A minibinder for a RelE/ParE family toxin

The starting design was a helical minibinder of 70 residues, modelled against a type II toxin-antitoxin system toxin of the RelE/ParE family from Sphingobacteriaceae. The target sequence may represent just one domain of that protein.

Target: MEIIWTLTAKNTFKNNIKYLLKEWSKKEVDNFINEVYKKLETLSEYPLIGTLDEDLKCRKFVIVKQITLLYNFEGNNLYLLNFWNNYQKPLKKTTLESYSNSFLISSITS

Starting design: DEFKELLVEYARGPGVSIEAFARLLALLYILEDDEEKVRNLVKSVLEESGVDFDVDEVMREYRKYKRRWR

Modelled complex:
């Protein structure tokens, strides 16, 4: 199959590389790159292997624990739609750690 | 160029290899057909990052990984 990178897929791929480099490690970046190569080859042979998401009207295929690929295909074309980050940044201590802060919501709305 | 800063940042990382750099380059520029544009970008990234890679070797590895996806 021919691989078609959408603009959103390019942008989210870049953002995930930055995320992994800053919040995880270069080792995680290297692992992600390797898994992208491997998984795109798998999808080119078995495009139905990803889980269908009826609401998004696309298929999902986990690349690494932190990142899932959203894709579709039509004919001989595999469309990469989004490299979705499954995790937020590792928790950083904020000035307001506790969401008993929901009781202090007035203080954050000021 | 939209990926230059990322490539410089990655190249400055400890223990970066030519192969690892070329693999990332090939994915970021998978839609780029102009090899001279990519080569000039690589020269610029290496100059800015201070990494001592052979540009010809980087481009050889880039072509190898790029061919997998066409």
């Amino acid at each position: 199959m021919e691989i078609i990178w959408t603009l959103t897929a390019k942008n989210t791929f870049k953002n995930n590389i930055k995320y992994l480099l800053k919040e995880w490690s270069k080792k995680e970046v290297d692992n992600f790159i390797n898994e992208v190569y491997k998984k795109l080859e798998t999808l080119s042979e078995y495009p139905l292997i990803g889980t269908l998401d009826e609401d998004l009207k696309c298929r999902k295929f986990v690349i690494v624990k932190q990142i899932t690929l959203l894709y579709n295909f039509e004919g001989n074309n595999l469309y990469l739609l989004n490299f979705w980050n499954n995790y937020q940044k590792p928790l950083k201590k904020t000035t307001l750690e506790s969401y008993s802060n929901s009781f202090l919501i007035s203080s954050i709305t000021s | 160029d939209e990926f230059k800063e990322l490539l410089v940042e990655y190249a400055r990382g400890p223990g970066v290899s030519i192969e690892a750099f070329a693999r990332l380059l090939a994915l970021l520029y998978i839609l780029e057909d102009d090899e001279e544009k990519v080569r000039n970008l690589v020269k610029s990234v290496l100059e800015e990052s201070g990494v001592d890679f052979d540009v010809d070797e980087v481009m050889r590895e880039y072509r190898k990984y790029k061919r997998r996806w066409r």

The binder lay across a helical face of the target and reached its N-terminal strand. From the binder's first helix, Phe3, Leu6 and Glu9 rested on a stretch of target from Lys10 to Leu21, while the binder's Tyr10 hydrogen-bonded to the target's Asp30. The second helix set Leu24, Leu27 and Leu28 against a hydrophobic patch formed by the target's Phe13, Ile17, Ile33, Val36 and Tyr37, with the binder's Arg23 alongside. The following loop covered the target's Trp5, and near the binder's C-terminus Tyr65 and Trp69 met the target's Tyr37.

All structures and effects here were computed, not measured, with each effect obtained by comparing how predicted interfaces scored. Every trial mutated the best design so far, called the working design, and was judged against it.

Trial 1. E9L replaced a glutamate in the binder's first helix that leaned on the target's Leu21. The mutation was predicted to impair binding and was dropped. Leu9 found no lasting contact with the target, and the binder's Leu24 also lost touch with the target's Ile17. Leucine might seem a natural partner for another leucine, but its shorter, branched side chain probably could not reach from this position.

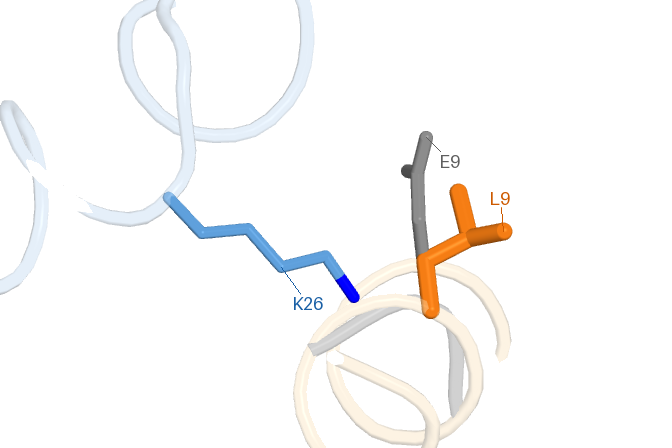
E9L near the target's Lys26, with the old binder laid onto the new pose; in the close-ups the old side chain is gray, the new one orange and target residues blue. Dashes in these pictures mark polar contacts in a single prediction; only those that persist from model to model count as bonds in the text.

Trial 2. A20Q lengthened a residue in the second helix that only grazed the target's Asp30. This was expected to enhance affinity, and the variant became the working design. Gln20 hydrogen-bonded to the target's Asp30, through both backbone and side chain, and to its Asn34, while lying against its Ile33. An amide can both donate and accept hydrogen bonds, so glutamine likely satisfied polar groups that alanine had left unpartnered.

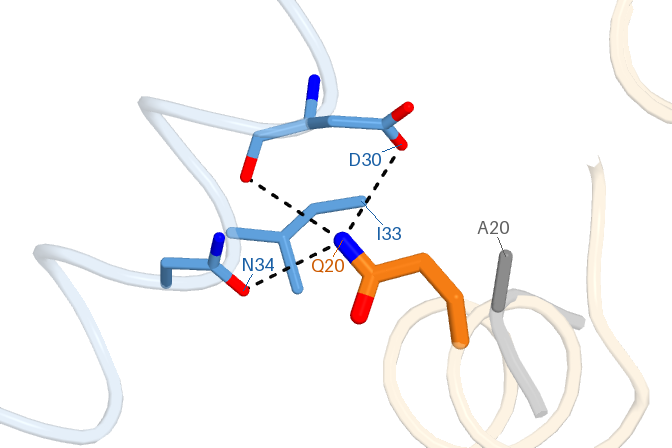
A20Q with the target's Asp30, Ile33 and Asn34.

Trial 3. R23A shortened the second-helix arginine, which hydrogen-bonded to the target's Asn34, lay along its Tyr37 and shared a backbone hydrogen bond with that tyrosine. The variant was inferior by the score and was set aside. Ala23 kept the Tyr37 interactions but lost Asn34, and the binder's Gln20 lost its hydrogen bonds to the target's Asp30. The long arginine may have steadied the neighbouring polar contacts as well as making its own.

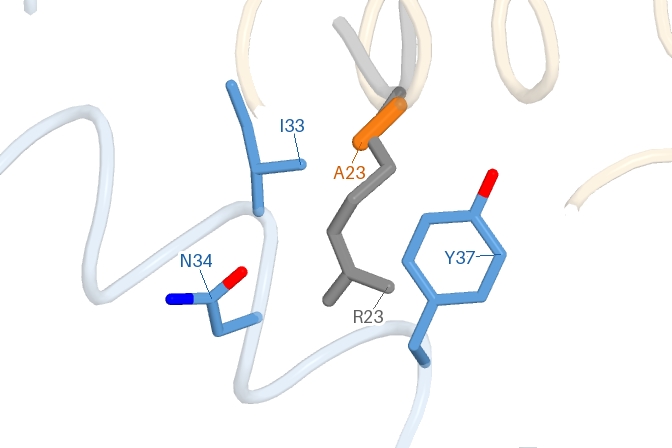
R23A with the target's Ile33, Asn34 and Tyr37.

Trial 4. Q20T+R68F changed the glutamine bonded to the target's Asp30 and Asn34, together with a fourth-helix arginine that formed a salt bridge with the target's Glu41. The pair was predicted to be very harmful and was discarded. Thr20 still touched the target's Asp30 but made no hydrogen bonds, while Phe68 lay against the target's Tyr37 and Glu41 with no charge to offer. Both mutations gave up polar interactions, and their shares of the loss could not be separated.

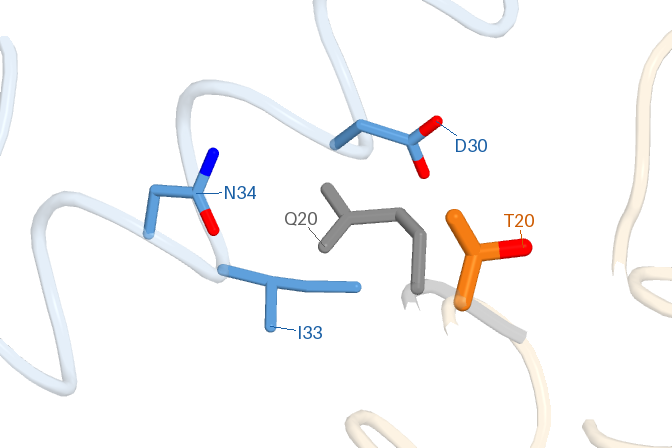
Q20T with the target's Asp30, Ile33 and Asn34.

Trial 5. I30P altered the loop after the second helix, where the binder's isoleucine touched the target's Trp5 and Lys10. Binding was predicted to improve, so Pro30 joined Gln20 in the working design. The proline stayed on Trp5 but left Lys10. Nearby, the binder's Leu27 and Leu28 gained contact with the target's Ile33 and Phe13, respectively, and the binder's Leu6 shifted toward the target's Ile17. Proline restricts the backbone and sits well on aromatic rings, so it may have held the loop in a shape that seated the helix better.

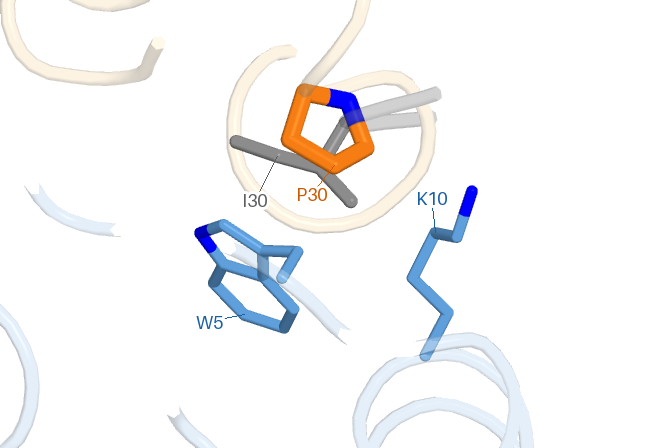
I30P with the target's Trp5 and Lys10.

Trial 6. L27Q put an amide in place of the second-helix leucine that touched the target's Trp5, Phe13, Ile33, Val36 and Tyr37. It was expected to reduce affinity sharply and was not kept. The variant could not be placed on the target with confidence, so it had no reliable contacts to examine. A polar group among these largely nonpolar side chains would presumably shed its water and find little to bond with in return.

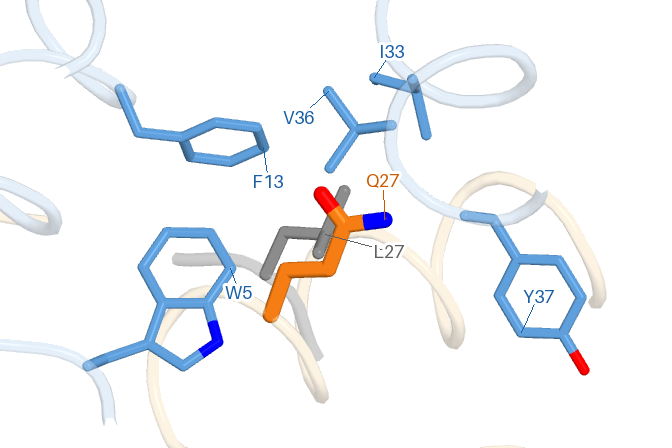
L27Q with the target's Trp5, Phe13, Ile33, Val36 and Tyr37.

Trial 7. L28Y enlarged the next leucine along, which rested on the target's Phe13 and Lys14. This mutation was expected to hurt, and the leucine stayed. Tyr28 left both partners for the target's Lys10, where it made contact and a hydrogen bond involving the backbone. The binder's Leu27 also came away from the target's Ile33. The new bond apparently did not repay the loss of hydrophobic contact.

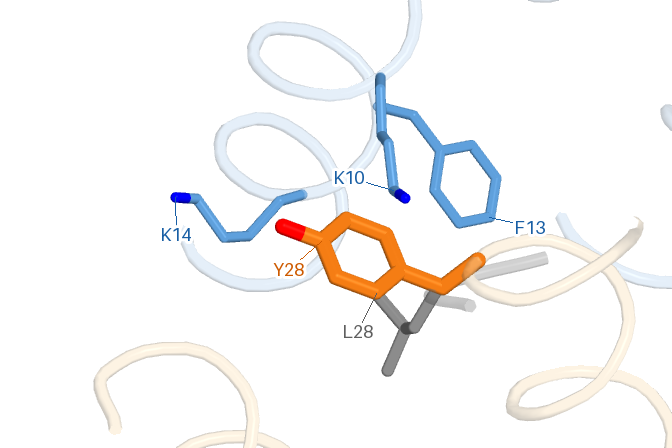
L28Y with the target's Lys10, Phe13 and Lys14.

Trial 8. E9I+R23Q replaced the binder's glutamate on the target's Leu21 and its arginine on the target's Asn34 and Tyr37. The combination was far inferior by the score and went no further. Ile9 kept contact with Leu21, and Gln23 bonded to Asn34 but abandoned Tyr37. The binder's Gln20 also lost some of its hydrogen bonds. The earlier R23A result made the missing arginine a plausible contributor, although this trial could not assign the loss to either mutation.

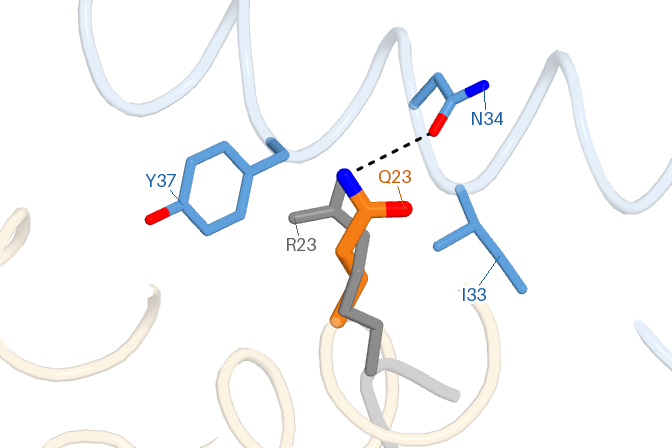
R23Q with the target's Ile33, Asn34 and Tyr37.

Trial 9. Q20N removed a methylene from the glutamine that bonded to the target's Asp30 and Asn34 and touched its Ile33. The change was predicted to impair binding severely, and glutamine was retained. Asn20 only brushed Asp30 and Ile33, and its hydrogen bonds were gone. Since the amide was the same, reach was the likely difference, in keeping with the absence of those bonds for alanine and threonine.

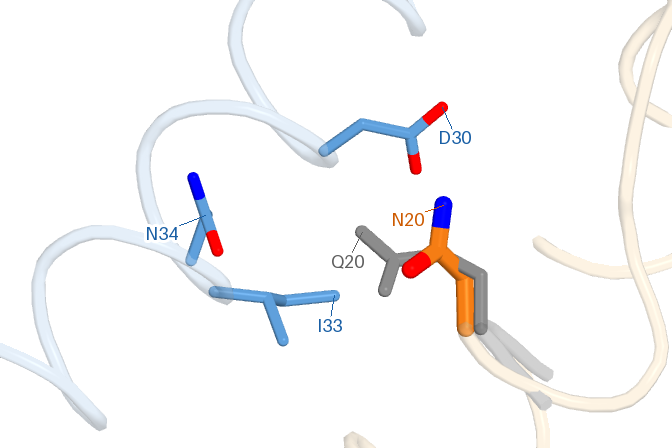
Q20N with the target's Asp30, Ile33 and Asn34.

Trial 10. L27F returned to the leucine surrounded by the target's Trp5, Phe13, Ile33, Val36 and Tyr37, this time with an aromatic ring. A large drop in affinity was expected, and the mutation was rejected. No trustworthy arrangement of the complex emerged. Taken with L27Q, this suggested that the site demanded shape as well as hydrophobicity, the rigid ring probably being too bulky for the space leucine filled.

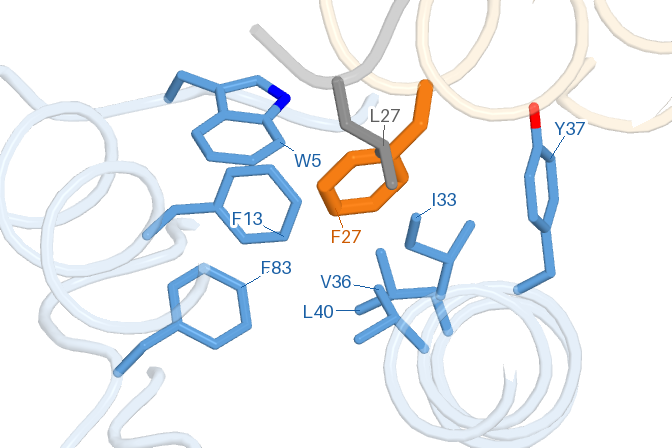
L27F with the target's Trp5, Phe13, Ile33, Val36, Tyr37, Leu40 and Phe83.

Trial 11. P14Y+A26H changed a binder loop proline whose backbone hydrogen-bonded to the target's Lys26, and a second-helix alanine at the fringe of the target's Tyr37. Together they were predicted to do great harm, and neither was kept. His26 gained a hydrogen bond to Tyr37, but Tyr14 lost the backbone bond and scarcely met the lysine. A less constrained loop or crowding near Tyr37 could each have been responsible.

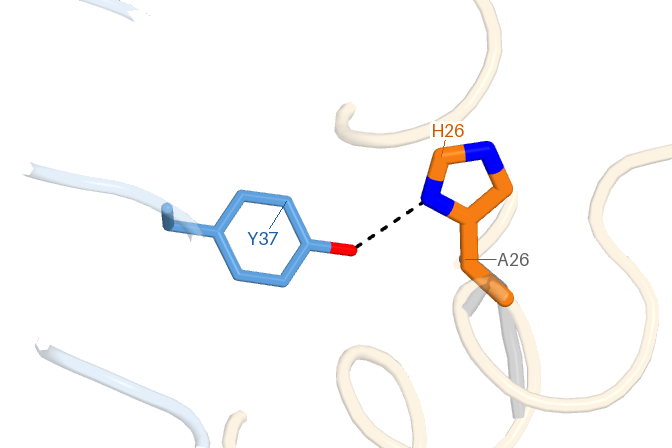
A26H with the target's Tyr37.

Trial 12. L24V trimmed the second-helix leucine that lay against the target's Phe13, Ile17 and Ile33. The variant was markedly inferior by the score, and the working design stood. Its position on the target was too uncertain to interpret. Valine is shorter and less comfortable in a helix, so it may have left a gap in the hydrophobic patch or weakened the helix itself.

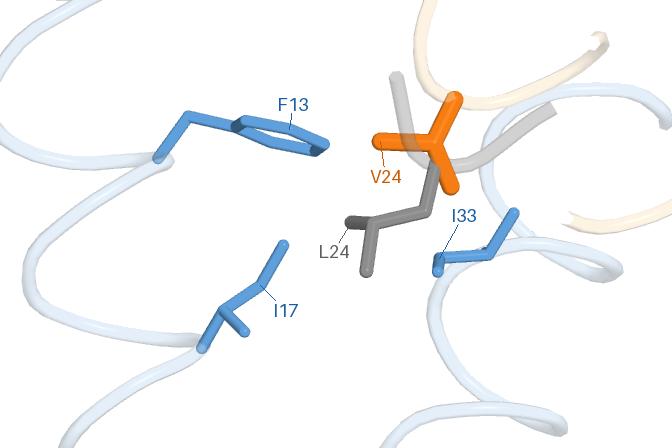
L24V with the target's Phe13, Ile17 and Ile33.

Trial 13. A26I enlarged, on its own, the binder's alanine that just skimmed the target's Tyr37. It was expected to hurt badly and was left behind. Ile26 did settle against the tyrosine, but the binder's Arg23 lost its backbone hydrogen bond to that residue. The bonds from the binder's Pro14 to the target's Lys26, and from Gln20 to the Asp30 side chain, also disappeared. Added bulk probably nudged the binder out of place, a reading consistent with the histidine variant.

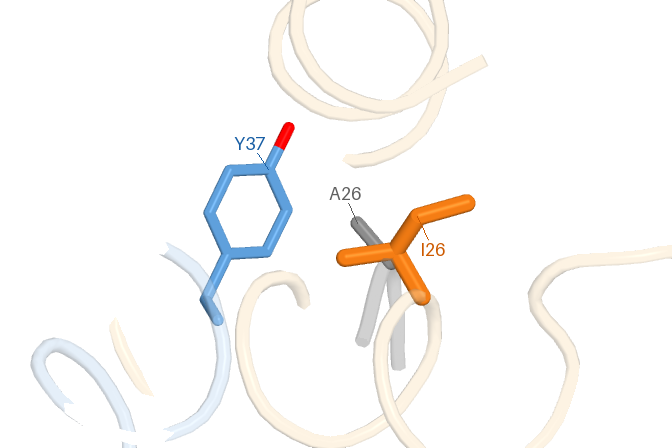
A26I with the target's Tyr37, the old binder laid onto the new pose.

Trial 14. F3P+E9M changed two residues of the first helix, the phenylalanine on the target's Lys14 and the glutamate on its Leu21. The pair was predicted to improve binding greatly, and both entered the working design. Pro3 and Met9 kept those same partners, while the binder's Leu6 gained the target's Lys14 and Leu21, and its Leu31 reached the target's Leu7. Proline often suits the start of a helix, and methionine offers a long, unbranched, nonpolar chain unlike the leucine and isoleucine tried earlier. Either could have helped the helix settle, but neither was tested alone.

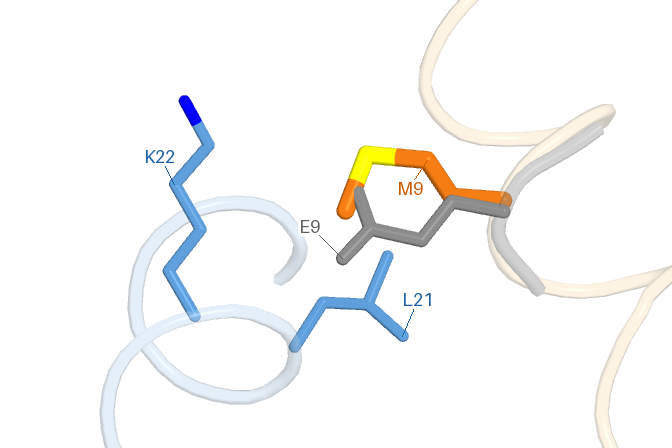
E9M with the target's Leu21 and Lys22.

Trial 15. R23H replaced the binder's arginine, which by now engaged the target's Tyr37 through contact and a backbone hydrogen bond. Affinity was expected to fall steeply, so arginine remained. His23 preserved both interactions, and the local contacts therefore did not explain the result. Farther off, the binder's Glu2, Leu6 and Pro14 lost interactions with the target's Lys14, Leu21 and Lys26, respectively. Arginine's length or charge may have mattered to the overall fit.

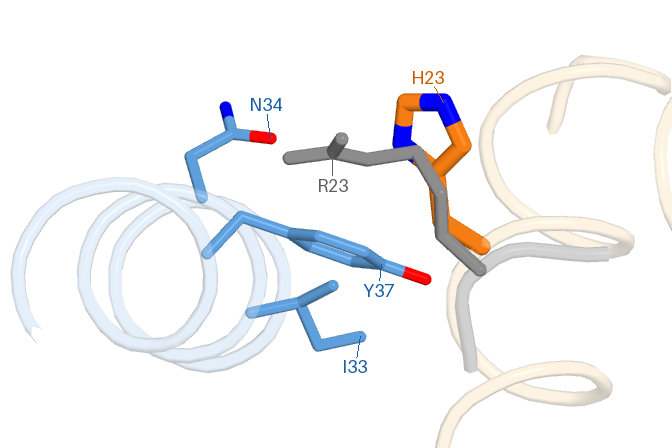
R23H with the target's Ile33, Asn34 and Tyr37.

Trial 16. Y10V removed the first-helix tyrosine that spanned the target's Lys26, Val29, Asp30 and Ile33 and hydrogen-bonded to Asp30. This was predicted to be highly harmful and was not adopted. The modelled complex was no longer dependable. Valine has neither a broad ring nor a hydroxyl, so it probably sacrificed both the covered surface and the polar anchor.

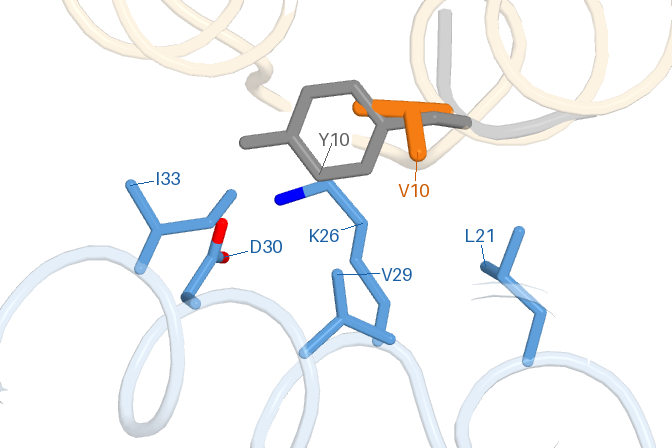
Y10V with the target's Leu21, Lys26, Val29, Asp30 and Ile33, the variant laid onto the earlier design's pose.

Trial 17. L24Q introduced a polar side chain where the binder's leucine met the target's Phe13, Ile17 and Ile33. The variant was far inferior by the score and was abandoned. As with valine at this position, no convincing binding mode was found. Glutamine has the length that valine lacks, so the two results suggested a need for both reach and nonpolar character.

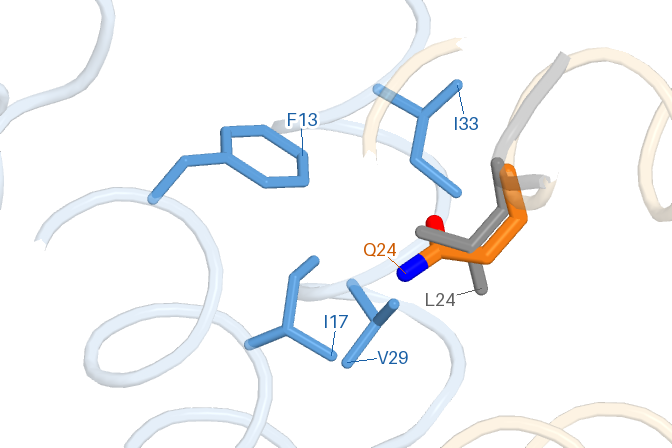
L24Q with the target's Phe13, Ile17, Val29 and Ile33, the variant laid onto the earlier design's pose.

The best design overall came from trial 14 and carried F3P+E9M+A20Q+I30P. It was far superior to the starting design by the score, and its interface was predicted with confidence.

Final design: DEPKELLVMYARGPGVSIEQFARLLALLYPLEDDEEKVRNLVKSVLEESGVDFDVDEVMREYRKYKRRWR

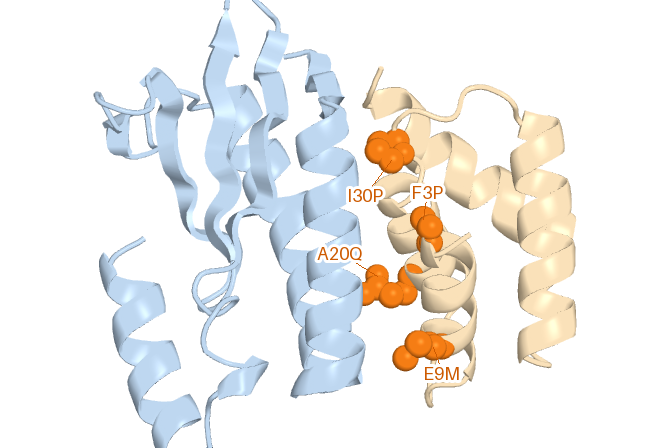
The whole final complex, with the target in pale blue, the binder in pale orange and the side chains that differ from the start as orange spheres.

For this target, the predictions favored a closely fitted hydrophobic centre, with binder leucines at 24, 27 and 28 covering the patch around the target's Phe13. Beside it they favored the binder's Tyr10 and Gln20, both long enough to bond to the target's Asp30, with the glutamine also reaching its Asn34. Next to the target's Tyr37, the binder did best with arginine at 23 and a small alanine at 26. At the edges, the predictions preferred binder Pro30 over the target's Trp5 and, as a pair, binder Pro3 and Met9 against the target's Lys14 and Leu21. The binder's Leu6, Pro14 and Trp69 also contributed contacts, though none was varied alone.

The predictions disfavored polar or differently sized residues at binder positions 24 and 27, shorter side chains at 10, 20 and 23, extra bulk at 26 and 28, and leucine at 9. They also counselled against adding a contact at the expense of those already in place.